# A nanobody against the helical face of Spiaf_0962

An asparagine sits on a helix of the bacterial UPF0145 protein Spiaf_0962, with a leucine one turn along and basic residues just beyond. This stretch of the target met the starting design, a nanobody. Every structure here was model-generated, and every binding effect was predicted from those interfaces rather than measured.

Target: MILVNTDFISGKQLDTLGIVKGTTVQSKHLGSDIMASFKTIVGGQLEGYTEMLNNARALATKRMVAEAEELGADGVINIRYYSSSITRNAAEVVVYGTAVKFG

Starting nanobody: QVQLVESGGGLVQAGGSLRLSCAASGSISAVYYVGWYRQAPGKQRELVAAILANDKIQYADSVKGRFTLSRDNAKNTVYLQMNSLKPEDTAVYYCNVNDEGDYWGQGTQVTVSS

Structure prediction before any mutation:
Amino acid sequence: MILVNTDFISGKQLDTLGIVKGTTVQSKHLGSDIMASFKTIVGGQLEGYTEMLNNARALATKRMVAEAEELGADGVINIRYYSSSITRNAAEVVVYGTAVKFG
Amino acid sequence: QVQLVESGGGLVQAGGSLRLSCAASGSISAVYYVGWYRQAPGKQRELVAAILANDKIQYADSVKGRFTLSRDNAKNTVYLQMNSLKPEDTAVYYCNVNDEGDYWGQGTQVTVSS
């Protein structure tokens, strides 16, 4: 699966399949277990929030790719990442793009 | 809701091997992480090994090189191959899935005799 933020893939003709997206919700009150686990899992040296955000973006991307695979896509173009506060205690991480098939 | 059932624990001599299995009732392919914790009597529960959302695998320093974590997404199952077991590995081993909440199995006892 080819993933780009451009509206083209070099050397490919593209057929548009539709919008695909991946979403994850990250709570600031995800308990001390999650924070402790990330520090331990990601090597014990890592800044907790940075690595939680990296993993959340990875999860959102994985979910978007799964949608693209269900459509039979060869790639996703125009990829954008977005995050926002849903409440004072939760944030959403979204990635979206256009699923394409090679012509 | 994800339900987790561990199996494969038991009594083994030091230097021996066991393979733990964790069967999930639903997909574990797109979660924050999935893996294993352990808790010895009188000690805090500690991470053993986990697969992150980017498919990277992390191990506790105490088990690196001896334990191997793997996942079969088609079977919704996570495996922990434990080799070169030591008495210090004696604990209840818990499967754990984190996906916007924590899900835990009931645990499987591993006892390593000297």
């Amino acid at each position: 699966m080819i993933l780009v933020n451009t509206d083209f893939i070099s050397g490919k003709q593209l057929d548009t399949l539709g919008i695909v997206k991946g979403t994850t919700v990250q709570s600031k009150h995800l308990g001390s277990d999650i924070m402790a686990s990330f520090k331990t899992i990601v090597g014990g040296q890592l800044e907790g929030y940075t690595e939680m955000l990296n993993n959340a973006r990875a999860l959102a991307t994985k979910r978007m790719v799964a949608e693209a695979e269900e459509l039979g896509a060869d790639g996703v173009i125009n990829i954008r990442y977005y995050s926002s506060s849903i409440t004072r205690n939760a944030a959403e991480v979204v990635v979206y793009g256009t699923a394409v098939k090679f012509g | 809701q994800v339900q987790l059932v561990e199996s494969g624990g038991g009594l083994v001599q030091a230097g021996g091997s066991l393979r733990l299995s964790c069967a999930a009732s639903g997909s574990i392919s797109a979660v924050y992480y999935v893996g294993w914790y352990r808790q010895a009597p009188g000690k805090q529960r500690e991470l053993v090994a986990a697969i992150l959302a980017n498919d990277k695998i992390q191990y506790a320093d105490s088990v690196k090189g001896r334990f191997t974590l793997s996942r079969d997404n088609a079977k919704n199952t996570v495996y922990l191959q434990m080799n070169s077991l030591k008495p210090e590995d004696t604990a209840v081993y818990y499967c754990n899935v984190n996906d916007e909440g924590d899900y835990w199995g009931q645990g499987t006892q591993v006892t390593v005799s000297s």

Numbering runs sequentially along each chain, without an antibody scheme. Substitutions are always in the binder, and target residues are marked as such.

## The loops around target N55 and L59

The first candidate combined V31P in CDR1 with D99N and D102R in CDR3. V31 had grazed target L59, D99 had formed a salt bridge with target R63, and D102 had no stable partner. Predicted binding worsened, and no reliable pose emerged. Losing the charge pair may have contributed.

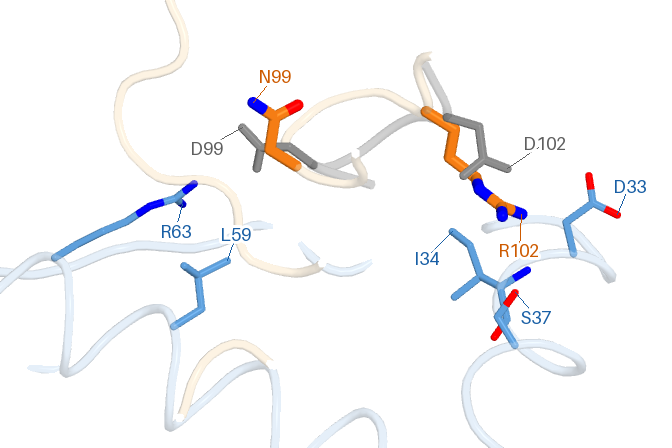
D102R and D99N on the earlier pose near target D33, L59 and R63, with old side chains gray, new ones orange and target residues blue. The close-ups each come from a single predicted structure, whose polar contacts are dashed; the text follows the consensus of the predictions, so the two can differ.

In CDR2, N54R and D55Y replaced a residue brushing target N55 and one with no lasting contact. The pair was predicted to be detrimental. With no dependable pose, the cause stayed unclear.

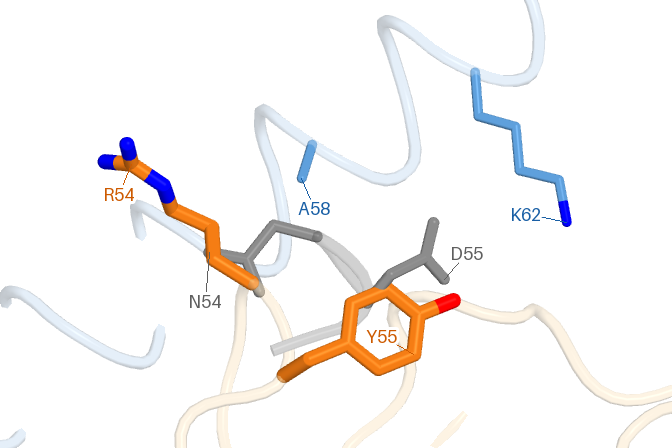
N54R and D55Y beside target A58 and K62.

A30T, Y33F and D55L came next. A30 had lightly touched target L59 and R63, while the other two had no steady contacts. Computed binding was essentially unaltered. F33 packed against target L30, I34 and M52, but this hydrophobic contact brought the set no net gain.

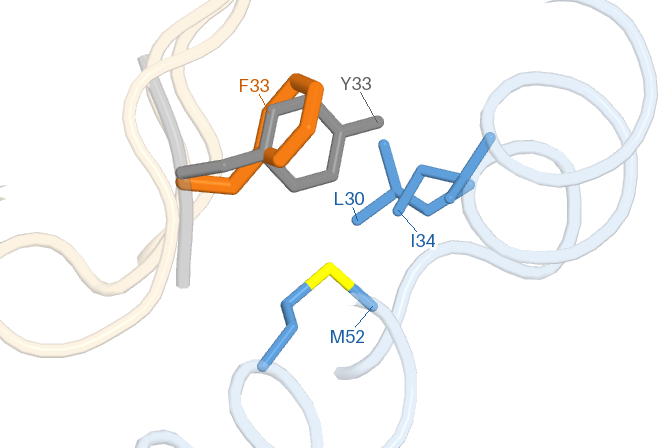
Y33F with target L30, I34 and M52, the old binder overlaid on the new pose.

S29Q and V31T changed an unengaged serine and the valine grazing target L59. They left predicted binding about the same. The pose shifted and Q29 made a backbone hydrogen bond to target K62, while T31 stayed peripheral.

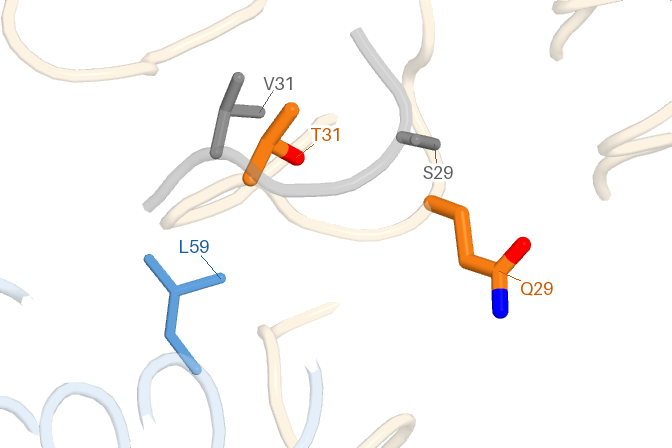
S29Q and V31T near target L59.

L52N replaced a CDR2 leucine that just reached target N55. It was predicted to be neutral. N52 packed on that residue in a shifted pose, but Y32 lost contact with target A56, so gains and losses may have cancelled.

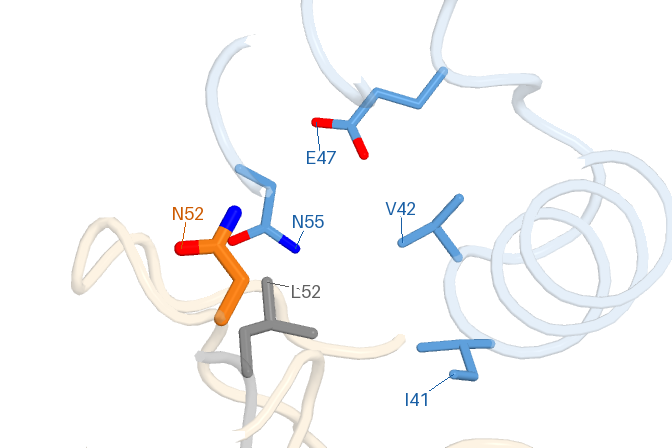
L52N among target I41, V42, E47 and N55.

Y32V, Y33D and N98T were tried together. Of the old residues only Y32 was engaged, packing on target A56 and L59 and hydrogen-bonding to the target's V25 backbone and, through its own backbone, to target N55. Computed binding weakened, with no credible pose. Removing the ring was a plausible cause.

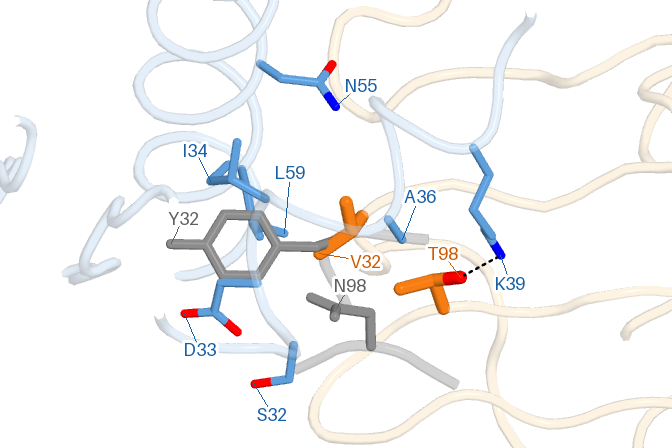
Y32V and N98T near target D33, I34, N55 and L59.

A53P altered a CDR2 alanine resting on target L59. Predicted binding worsened, and the complex found no convincing arrangement. Proline restricts the backbone and lacks an amide hydrogen, and either feature could have disturbed this close approach.

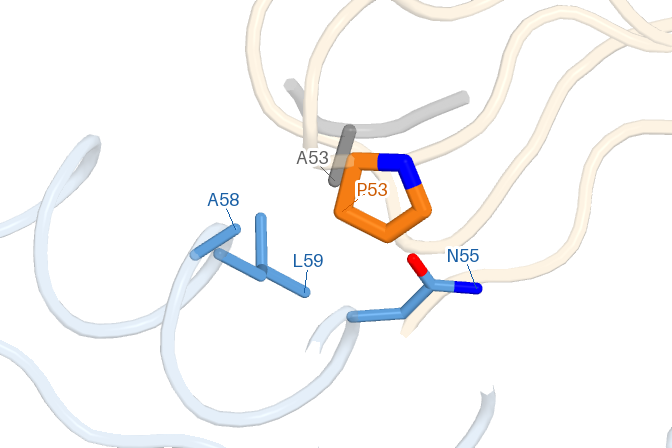
A53P beside target N55, A58 and L59.

Y32W, A53L and N98D enlarged both residues packed on target L59 and charged an unengaged CDR3 position. The combination was predicted to be detrimental and gave no trustworthy pose. Crowding was one possibility.

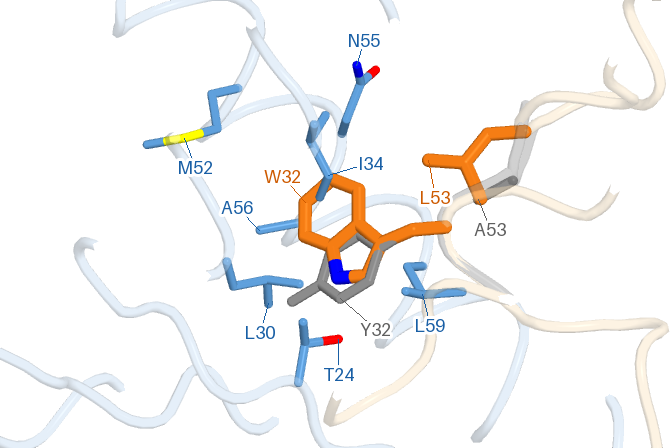
Y32W and A53L near target L30, I34, N55 and L59.

Y32T alone removed the ring lying on target A56 and L59 and its hydrogen bond to the target's V25 backbone. Computed binding was weaker, again without a settled pose. Threonine was probably too short to fill the space.

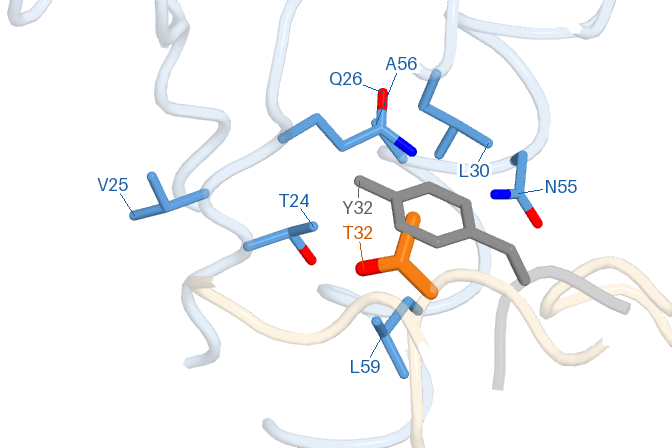
Y32T among target V25, N55, A56 and L59.

## The surface from target Q26 to I41

L52Y revisited the leucine at the edge of target N55. Predicted binding improved, and this candidate became the current lead. In a shifted pose, Y52 packed on target F38, I41 and N55, and Y32 also reached F38. The ring apparently covered hydrophobic surface that neither leucine nor asparagine had engaged.

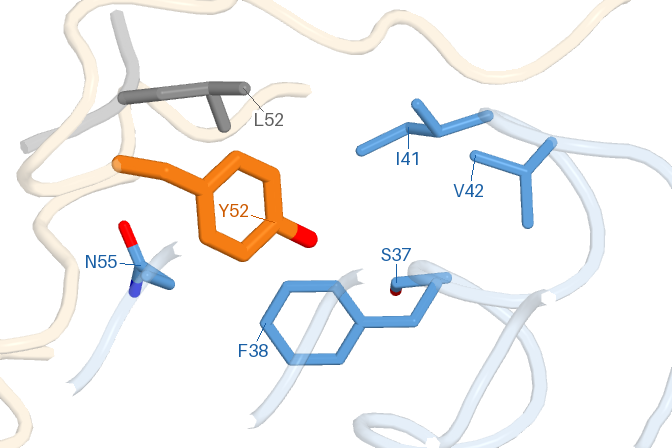
L52Y with target F38, I41 and N55.

Y52L undid that substitution, alongside D55G and E100D. In the current lead, Y52 covered target F38 and I41, D55 paired with target K62, and E100 lay on target V25. The set was predicted to be detrimental. L52 only skimmed the surface and G55 lost the salt bridge, losses that seemingly outweighed D100's new pairing with target R63.

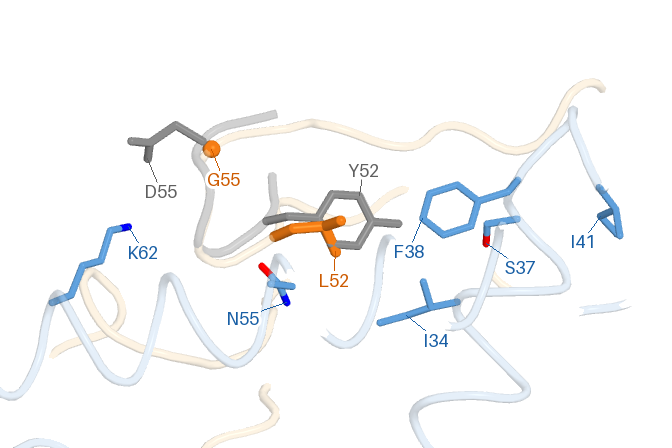
Y52L and D55G near target F38, I41, N55 and K62.

Y32W was then tested alone. The tyrosine had packed on target Q26, F38, N55, A56 and L59, with hydrogen bonds to Q26, N55 and the M52 backbone. Computed binding weakened. W32 packed broadly, reaching target T24, L30 and M52, but kept none of those hydrogen bonds, which may explain the cost.

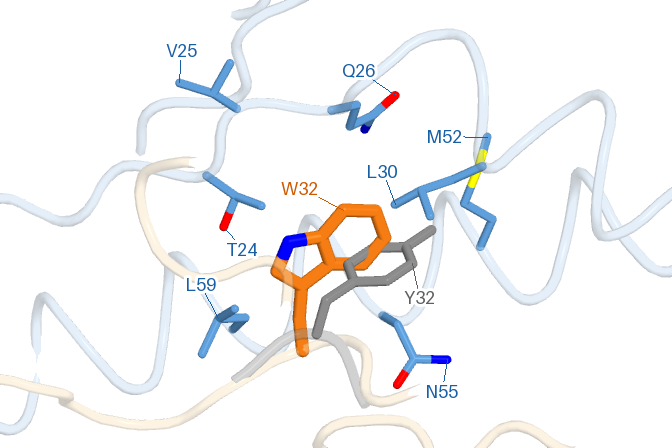
Y32W among target T24, Q26, L30, M52 and N55.

The next candidate paired Y32W, replacing the same well-connected tyrosine, with N54T, where the binder's backbone had hydrogen-bonded to target N55. Predicted binding improved, making this the current lead. W32 packed on target L30, I34, N55, A56 and L59 and retained the backbone bond to N55. T54 kept its own bond and packed on target N54 and N55. Threonine thus made the difference in the tryptophan background, perhaps by seating both loops better, though it was never tried alone.

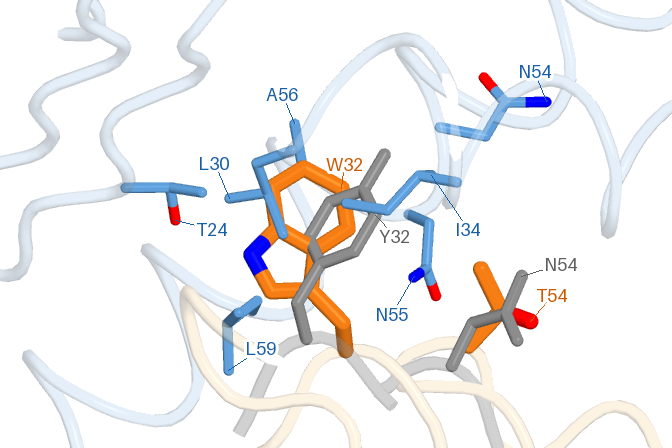
Y32W and N54T with target L30, I34, N54, N55 and L59.

## The rim from target D33 to R63

W32R, Q58W and D99E changed the central tryptophan, a glutamine on target T40 and I41, and the aspartate paired with target R63. They were predicted to be severely detrimental. The pose moved, R32 barely reached target N55, W58 lay on target S37, and E99 lost the salt bridge. A charged side chain probably suited the largely nonpolar pocket poorly, although the substitutions were not separated.

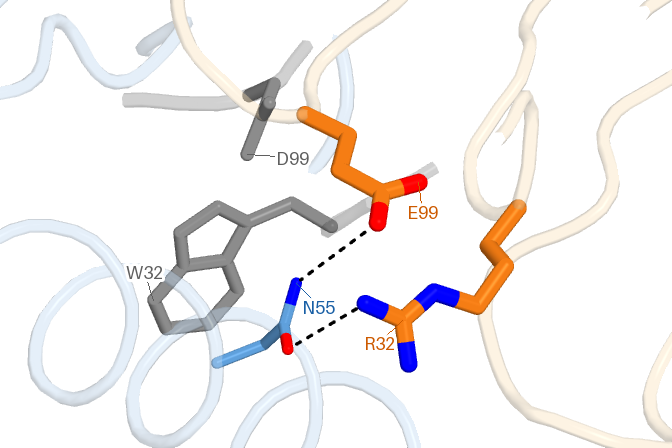
W32R and D99E near target N55, the old binder overlaid on the new pose.

Y33W, Y52F and D55F followed. Y33 had hydrogen-bonded to target S37, Y52 had packed on target F38 and I41, and D55 had paired with target K62. Computed binding was far weaker. All three new rings found packing, but the hydrogen bond and salt bridge disappeared, suggesting that nonpolar contact could not replace them here.

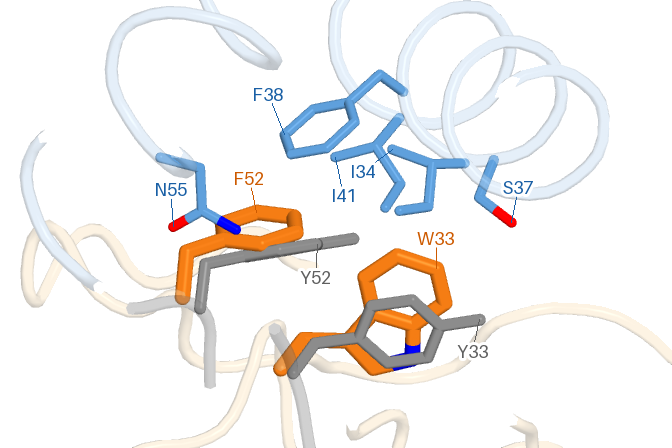
Y52F and Y33W against target I34, S37, F38 and I41.

A30L, W32Q and Q58G replaced an alanine skimming target L59, K62 and R63, the tryptophan spanning target L30 to L59, and the glutamine on target T40 and I41. Predicted binding worsened. In the shifted pose, the binder's L30 had no stable partner, Q32 retained only target L59, and G58 hardly touched target F38. The missing ring was again a likely contributor.

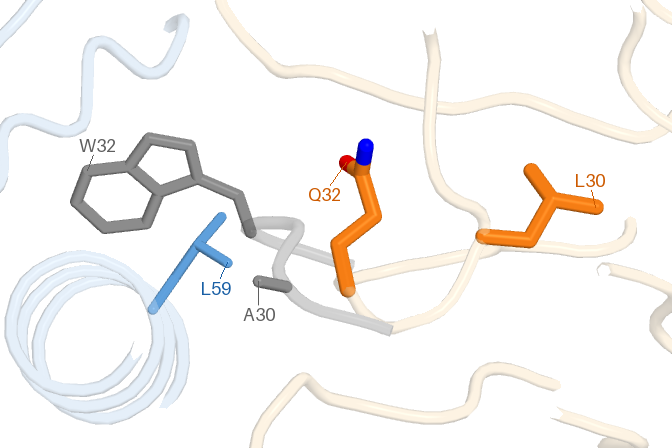
W32Q and A30L near target L59, the old binder overlaid on the new pose.

A30L was also combined with Y33K and Q58R. The old residues had grazed target L59, K62 and R63, hydrogen-bonded to target S37, and contacted target T40 and I41, respectively. The set was predicted to be beneficial and became the current lead. The binder's L30 packed on target K62 and A66, K33 formed a salt bridge with target D33, and R58 formed another with target E51 while packing on target F38. Y52 left target F38 and I41 and hydrogen-bonded to target D33. Charge complementarity plausibly helped, but no single substitution could be credited.

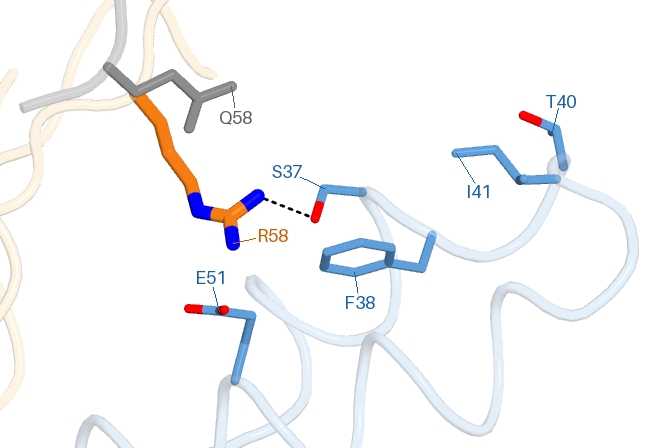
Q58R among target F38, T40, I41 and E51.

## The assembled interface

The best design carried A30L, Y32W, Y33K, L52Y, N54T and Q58R. Its modelled interface was confident, and its predicted binding was far better than the starting nanobody's.

Final nanobody: QVQLVESGGGLVQAGGSLRLSCAASGSISLVWKVGWYRQAPGKQRELVAAIYATDKIRYADSVKGRFTLSRDNAKNTVYLQMNSLKPEDTAVYYCNVNDEGDYWGQGTQVTVSS

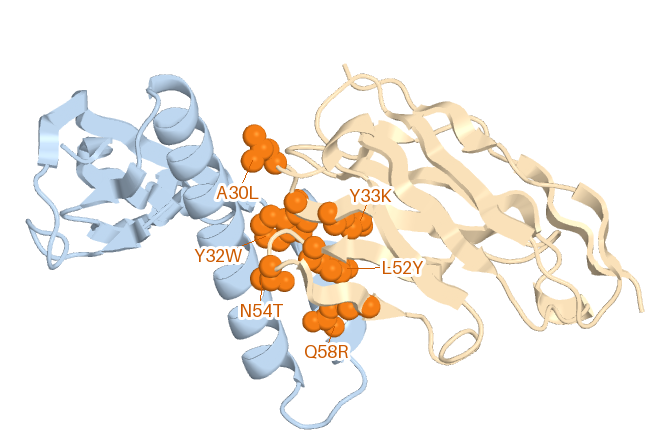
The final complex, with the target pale blue, the binder pale orange and substituted side chains as orange spheres.

The predictions favored an aromatic residue at binder position 32, filling the pocket lined by target L30, I34, M52, A56 and L59, with tryptophan preferred only alongside T54. They favored tyrosine at 52, and compact A53 and T54 making backbone hydrogen bonds to target N55. At the edge, the binder's L30 lay against target K62 and A66.

Around this core, the favored design matched charges: binder K33 faced target D33, K56 and R58 faced target E51, and D55 and D99 faced target K62 and R63. The predictions argued against small or nonaromatic residues at 32 and proline at 53. Less directly, since the evidence came from combined substitutions, they also discouraged bulk at 53 and giving up the salt bridges at 55 and 99.